# Reshaping a nanobody against a Eubacterium carrier domain

The starting design is a 121-residue nanobody (VHH) with no well-defined position on its target, a carrier domain-containing protein from Eubacterium. All structures and binding effects described here are predicted by computer, and none comes from an experiment.

Target sequence: MNERITQCVLGAHNRILAEKHIEKESSIDMEIRPRNGITSESIVTLLLDIEDELDIDLDEYLPEIRKCRTIGQLIEIVEMACKK

Starting nanobody: QVQLVESGGGLVQAGGSLRLSCAASGYRISKGILGWFRQAPGKEREGVAAMIDRLGETLYADSVKGRFTISRDKGKNTVYLQMDSLKPEDTATYYCAAGRGFSSPTGDTQWGQGTQVTVSS

Backbone model:
Amino acid sequence: MNERITQCVLGAHNRILAEKHIEKESSIDMEIRPRNGITSESIVTLLLDIEDELDIDLDEYLPEIRKCRTIGQLIEIVEMACKK
Amino acid sequence: QVQLVESGGGLVQAGGSLRLSCAASGYRISKGILGWFRQAPGKEREGVAAMIDRLGETLYADSVKGRFTISRDKGKNTVYLQMDSLKPEDTATYYCAAGRGFSSPTGDTQWGQGTQVTVSS
């Protein structure tokens, strides 16, 4: 996994966890679920933060992103978007 | 620059219906959250319904689920709130809002001027 992209995604998720007062740190194995701070609302924040930091557009990858179950899977999709 | 213009408020009897409109200019509905908040006198502003067009999802406050429906016109930057089975407790100023949050609006949230909805018993 690309280190810069990984830190970007984990950082964005950690900011959501902190905002929601969830005492966990993001990791590649962490599930994309409401108990980990990721809901229909906060996923928008997560994706926009990633797009802003990496200067990319994730719209063509949204179908794959909706199928992700873990942060690691999301990172892989973001890596694909960055290679274009 | 983002401009939000609400319309459709008014006085209605309990059990009645109203349809609110919000015309959004300068905002990319496809990227963010566009929705409705309300504030009754002496109460805090609360989220009512939001559209996350990018994800094909909608959000509703528990108090309005099954009674209110948010939708949009695909050819325009306009969102609608259909309010059915209205109750006196729905009385409030309704604000259109554009931003990145629904339950906790972000500091960059853009707000409309508001439209009054009054539901009489």
């Amino acid at each position: 996994m690309n280190e810069r992209i990984t830190q970007c995604v984990l950082g964005a998720h950690n900011r959501i966890l902190a905002e929601k007062h969830i005492e966990k740190e993001s990791s590649i194995d962490m599930e994309i679920r409401p108990r980990n701070g990721i809901t229909s609302e906060s996923i928008v924040t997560l994706l926009l933060d990633i797009e802003d930091e990496l200067d990319i557009d994730l719209d063509e990858y949204l179908p794959e992103i909706r199928k992700c179950r873990t942060i690691g899977q999301l990172i892989e999709i973001v890596e694909m978007a960055c290679k274009k | 620059q983002v401009q939000l213009v609400e319309s459709g408020g008014g006085l209605v009897q309990a059990g009645g219906s109203l349809r609110l409109s919000c015309a959004a200019s300068g905002y990319r509905i496809s990227k963010g959250i566009l929705g409705w908040f309300r504030q009754a006198p002496g109460k805090e502003r609360e989220g009512v319904a939001a559209m996350i067009d990018r994800l094909g999802e909608t959000l509703y406050a528990d108090s309005v689920k099954g009674r209110f429906t948010i939708s949009r016109d695909k050819g325009k930057n306009t969102v609608y709130l259909q309010m059915d089975s209205l109750k006196p407790e729905d009385t409030a100023t309704y604000y259109c809002a554009a931003g990145r949050g629904f339950s906790s609006p972000t500091g960059d949230t853009q707000w409309g001027q508001g439209t009054q909805v009054t539901v009489s018993s």

Residues are numbered sequentially along each chain, without an antibody numbering scheme. Each variant is built on and compared with the parent sequence, meaning the best design so far.

## The three CDR loops

The binder with F102K is predicted to bind the target less avidly than the parent sequence. The change replaces an aromatic ring in CDR3 with a flexible positive side chain. Neither version docks reliably, so no contact explains the loss.

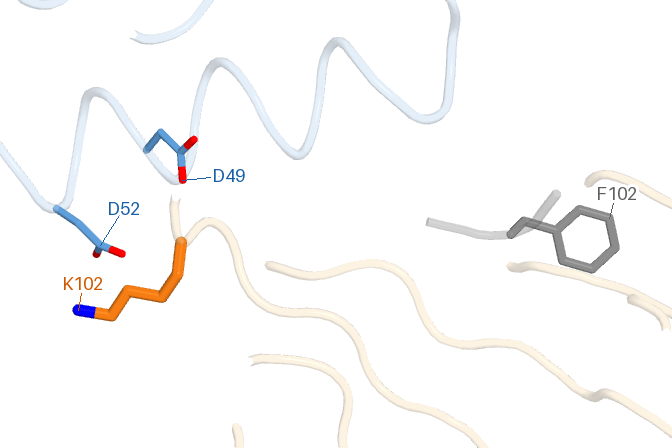
F102K near target Asp49 and Asp52, with the old binder overlaid on the new pose; old side chains are gray, new ones orange and target residues blue. Here and below, any dashes link polar atoms that lie close in one sampled model; a bond that most other predictions lack is treated as absent in the text.

If I33F and L55F are introduced together, predicted binding stays about the same. Larger hydrophobic side chains in CDR1 and CDR2 leave the pose unsettled, and the parent sequence stands.

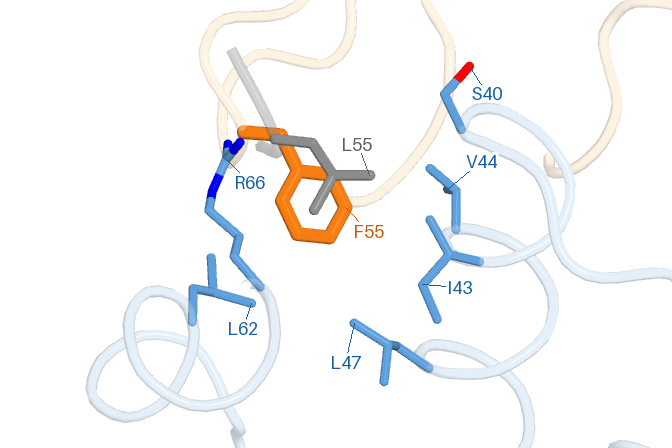
L55F beside target Ser40, Ile43, Val44, Leu47, Leu62 and Arg66.

I52L with S103N is expected to leave binding about as it is. One change moves a branch point in CDR2, and the other swaps a hydroxyl for an amide in CDR3. The pose remains uncertain, and neither is kept.

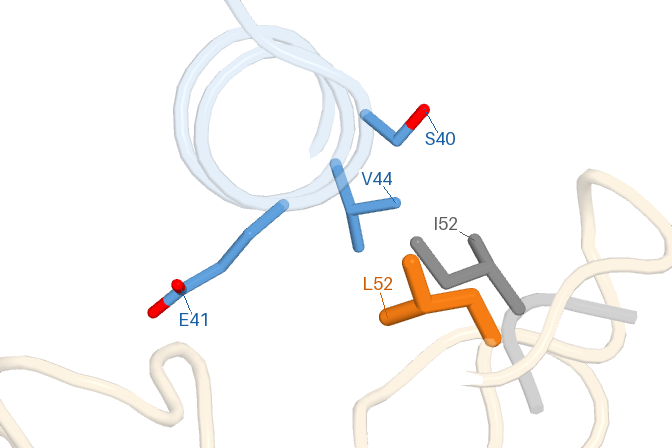
I52L beside target Ser40, Glu41 and Val44.

The binder carrying I33P and I52L is predicted to bind less avidly than the parent sequence. Proline restricts the backbone and removes a hydrogen-bond donor, which may not suit CDR1. However, it is not tested alone, and there is no dependable pose to inspect.

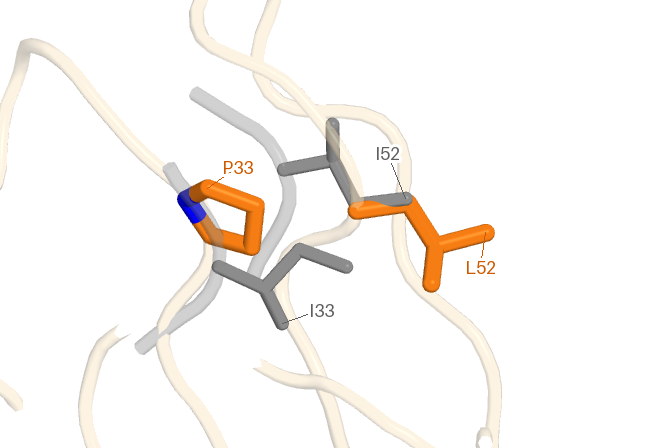
I33P and I52L, with the old binder overlaid on the new pose and no target residue close enough to draw.

If S103Q is introduced, computed binding remains much the same. Glutamine offers a longer polar reach from CDR3, but the binder still finds no clear position, and the change is dropped.

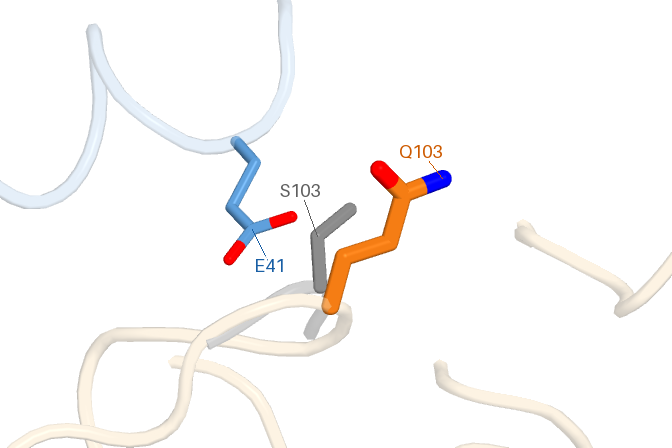
S103Q beside target Glu41.

I33V with I52Y is expected to weaken binding. The pair shrinks a CDR1 side chain and adds a bulky ring to CDR2. With both designs placed uncertainly, the cause stays open.

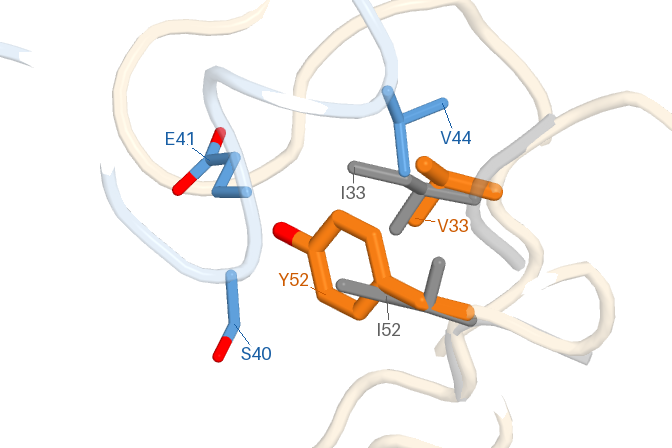
I33V and I52Y near target Ser40, Glu41 and Val44.

## CDR1 and position 101

The binder with G101S is predicted to bind about as avidly as the parent sequence. Where the glycine version has no reliable placement, the new serine grazes target Glu41 and Thr45. Such light contact apparently adds little, and it is not kept.

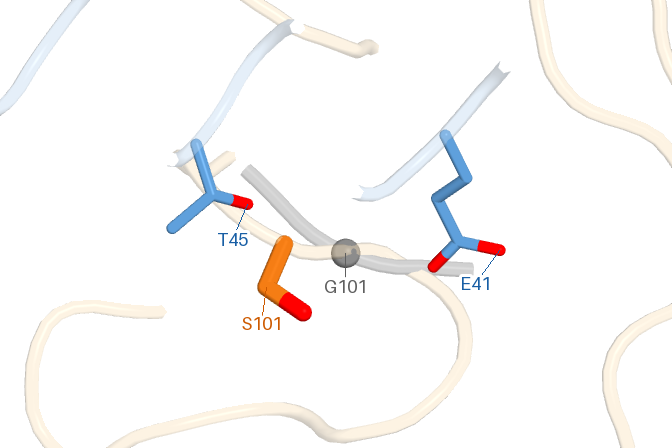
G101S beside target Glu41 and Thr45.

If K31M and G101D are introduced, binding is predicted to weaken. Together they make the binder more negative, which could be unfavorable against an acid-rich target. The pose is still unresolved, so this is only an inference.

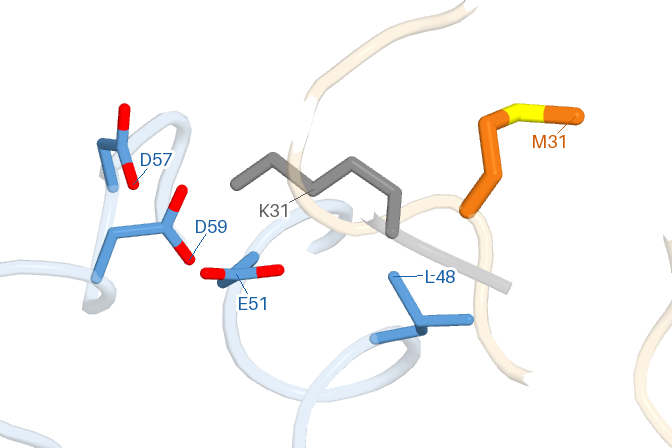
K31M beside target Leu48, Glu51, Asp57 and Asp59.

L34I is expected to improve binding, and this variant becomes the parent sequence. The binder now takes up a defined position, although its Ile34 makes no lasting contact with the target. The effect is probably indirect: a side chain branched nearer the backbone may help set the shape of CDR1.

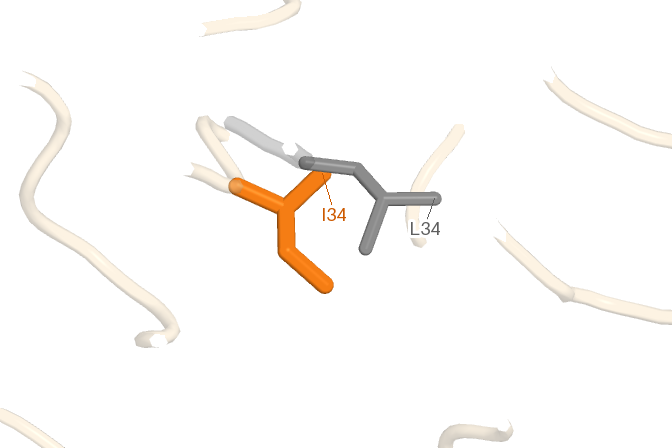
L34I, with no target residue close enough to draw.

## CDR2 and the acidic patch

The binder with R54K is predicted to bind far less avidly than the parent sequence. Binder Arg54 forms salt bridges with target Glu51 and Asp59, whereas the lysine version loses its defined pose. Charge alone seems insufficient: arginine's broad guanidinium group can probably span two carboxylates better than lysine's single amino group.

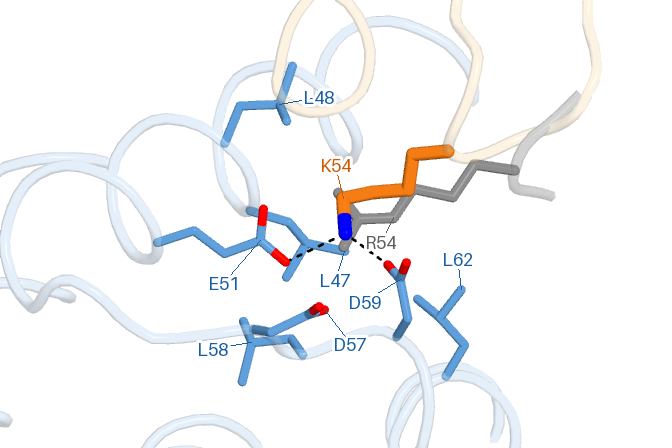
R54K beside target Glu51, Asp57, Asp59 and Leu62.

## CDR3 and the surface around Glu19 and Glu41

If G101P and S103D are introduced, predicted binding improves greatly, and both enter the parent sequence. Binder Gly101 has a backbone hydrogen bond to target Glu41, while proline only brushes that residue. Binder Ser103 bonds to Glu41 through both side chain and backbone. Asp103 keeps the backbone bond, packs against target Thr39 and Glu41, hydrogen-bonds to Thr39 and forms a salt bridge with target Lys20.

Binder Arg100 also gains packing on Glu41 but comes near the like-charged Lys20, and binder Leu55 leaves target Ser40. The new bonds and a stiffer loop may outweigh these costs and Asp103's closeness to the acidic Glu41, but the credit belongs to the pair.

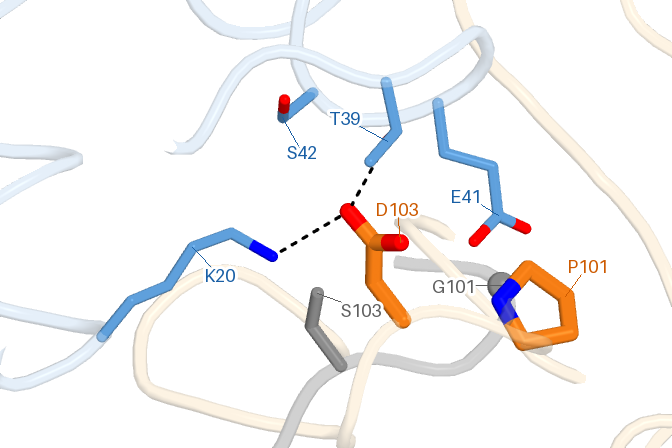
G101P and S103D beside target Lys20, Thr39, Glu41 and Ser42.

P101Y is expected to weaken binding sharply, so proline stays. Tyrosine exchanges proline's faint touch on target Glu41 for packing against Glu19 and Ser42, and binder Leu55 returns to target Ser40. Meanwhile, binder Arg100 trades its salt bridge with target Glu19 for one with Asp49 and moves off Glu41 and Lys20. The ring may be displacing its neighbor in this loop, at a cost the added packing does not repay.

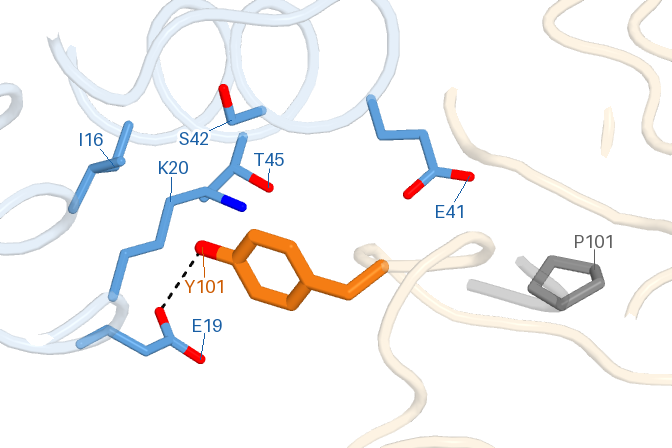
P101Y near target Ile16, Glu19, Lys20, Glu41 and Ser42, with the old binder overlaid on the new pose.

The binder with R100T is predicted to bind much less avidly than the parent sequence. Binder Arg100 forms a salt bridge with target Glu19 and lies against Glu41 and Ser42, though close to the positive Lys20. With threonine, the pose becomes unreliable, suggesting that this site needs length and positive charge.

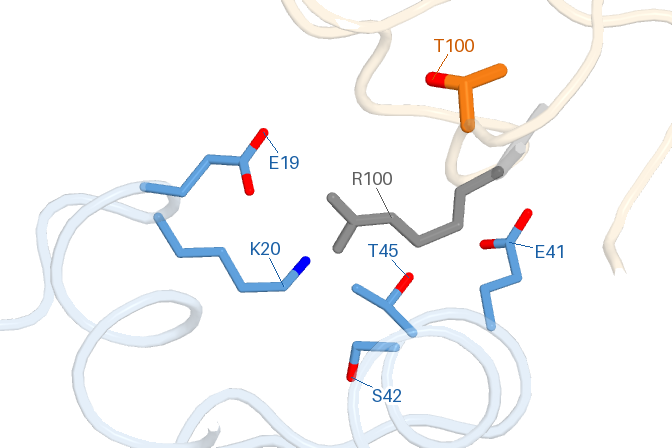
R100T beside target Glu19, Lys20, Glu41, Ser42 and Thr45.

If G32V and D108G are introduced, computed binding falls steeply. Binder Gly32 in CDR1 just reaches target Val44 and Leu48, and binder Asp108 sits near the like-charged target Glu19. Despite removing that possible repulsion, the variant has no settled pose. Valine may crowd the interface or glycine may loosen CDR3; the two cannot be separated.

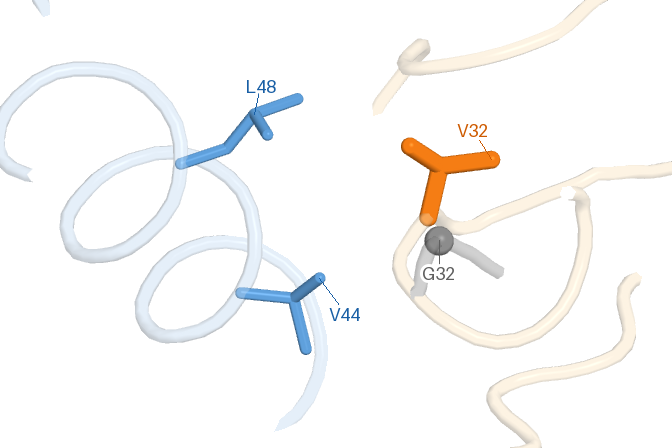
G32V beside target Val44 and Leu48.

G99V with P101Y is expected to improve binding greatly, and both pass into the parent sequence. In place of proline's slight contact with target Glu41, Tyr101 packs against target Ile16, Glu19, Lys20 and Ser42 and hydrogen-bonds to Glu19. Binder Ile52 shifts from target Ser40 to Val44, and binder Leu55 packs on Ser40 while losing a backbone bond to target Arg66. Binder Leu59 leaves Glu41, and binder Arg100 approaches the positive target Arg15.

Position 99 makes no steady target contact as either glycine or valine. Yet G99V is all that separates this variant from the one with P101Y alone, so valine plausibly shapes the loop to seat the ring.

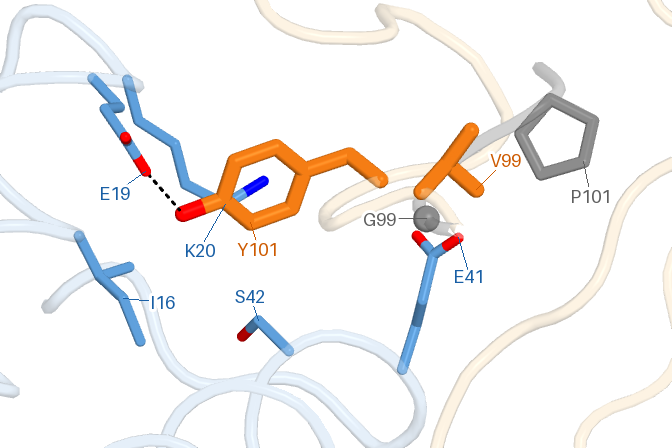
G99V and P101Y near target Ile16, Glu19, Lys20, Glu41 and Ser42, with the old binder overlaid on the new pose.

The binder with Y101T and D103T is predicted to bind less avidly than the parent sequence. Both threonines merely skim target Glu41. Removing binder Asp103 takes a like charge away from Glu41, but the tyrosine's packing and hydrogen bond also vanish, which is the likelier cost.

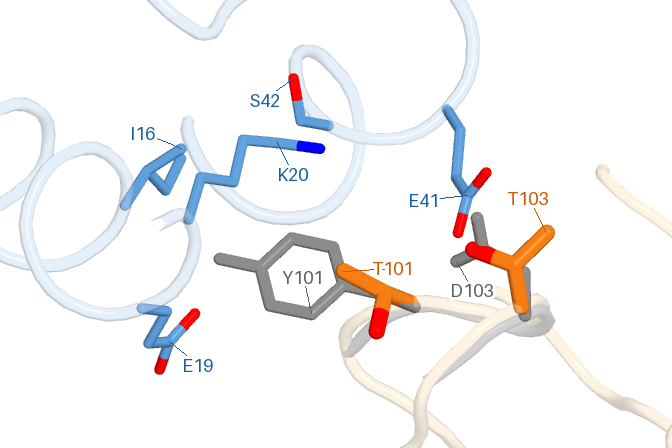
Y101T and D103T beside target Ile16, Glu19, Lys20, Glu41 and Ser42.

## CDR1 and CDR2 around Val44 and Leu48

If Y27M and L55H are introduced, predicted binding weakens greatly, and neither is kept. Binder Tyr27 lightly touches target Leu48, and binder Leu55 rests on target Ser40 and Val44, while the variant no longer docks convincingly. Polar histidine may suit Val44 poorly, or losing the tyrosine may disturb CDR1.

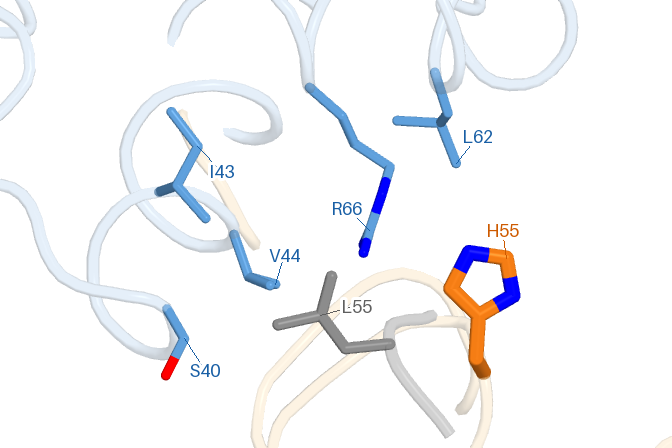
L55H near target Ser40, Ile43, Val44, Leu62 and Arg66, with the variant overlaid on the earlier design's pose.

## The interface as a whole

The best design is the variant made with G99V and P101Y, which differs from the start by L34I, G99V, G101Y and S103D. It has a confidently modelled interface and is predicted to bind far more strongly than the starting nanobody.

Final sequence: QVQLVESGGGLVQAGGSLRLSCAASGYRISKGIIGWFRQAPGKEREGVAAMIDRLGETLYADSVKGRFTISRDKGKNTVYLQMDSLKPEDTATYYCAAVRYFDSPTGDTQWGQGTQVTVSS

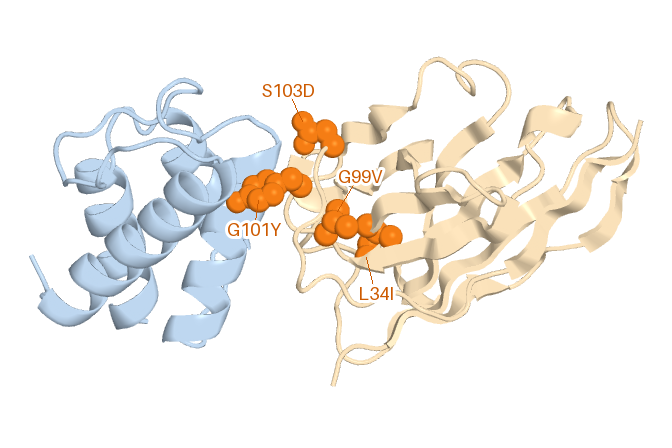
The final complex, with the target pale blue, the binder pale orange and side chains that differ from the start as orange spheres.

The predictions favor positive side chains facing the target's two acidic regions. Binder Arg54 pairs with target Glu51 and Asp59, and binder Lys31 with those two and Asp57. Binder Arg100 bridges target Glu19 and Asp49, while binder Asp108 complements the nearby target Arg15. Between these regions, binder Ile33, Ile52 and Leu55 lay hydrophobic side chains over target Ser40, Glu41 and Val44, and the backbone of binder Phe102 hydrogen-bonds to Glu41.

Tyrosine at binder position 101 is favored when valine occupies 99, and isoleucine is favored at 34, although neither supporting residue steadily touches the target. Binder Asp103 is less certain, since it arrives in a pair and its Lys20 salt bridge is absent from the final model.

The clearest things to avoid are lysine at 54, threonine at 100 and tyrosine at 101 with glycine still at 99. The predictions also disfavor lysine at 102 in the starting design and, as pairs, G32V with D108G and Y27M with L55H.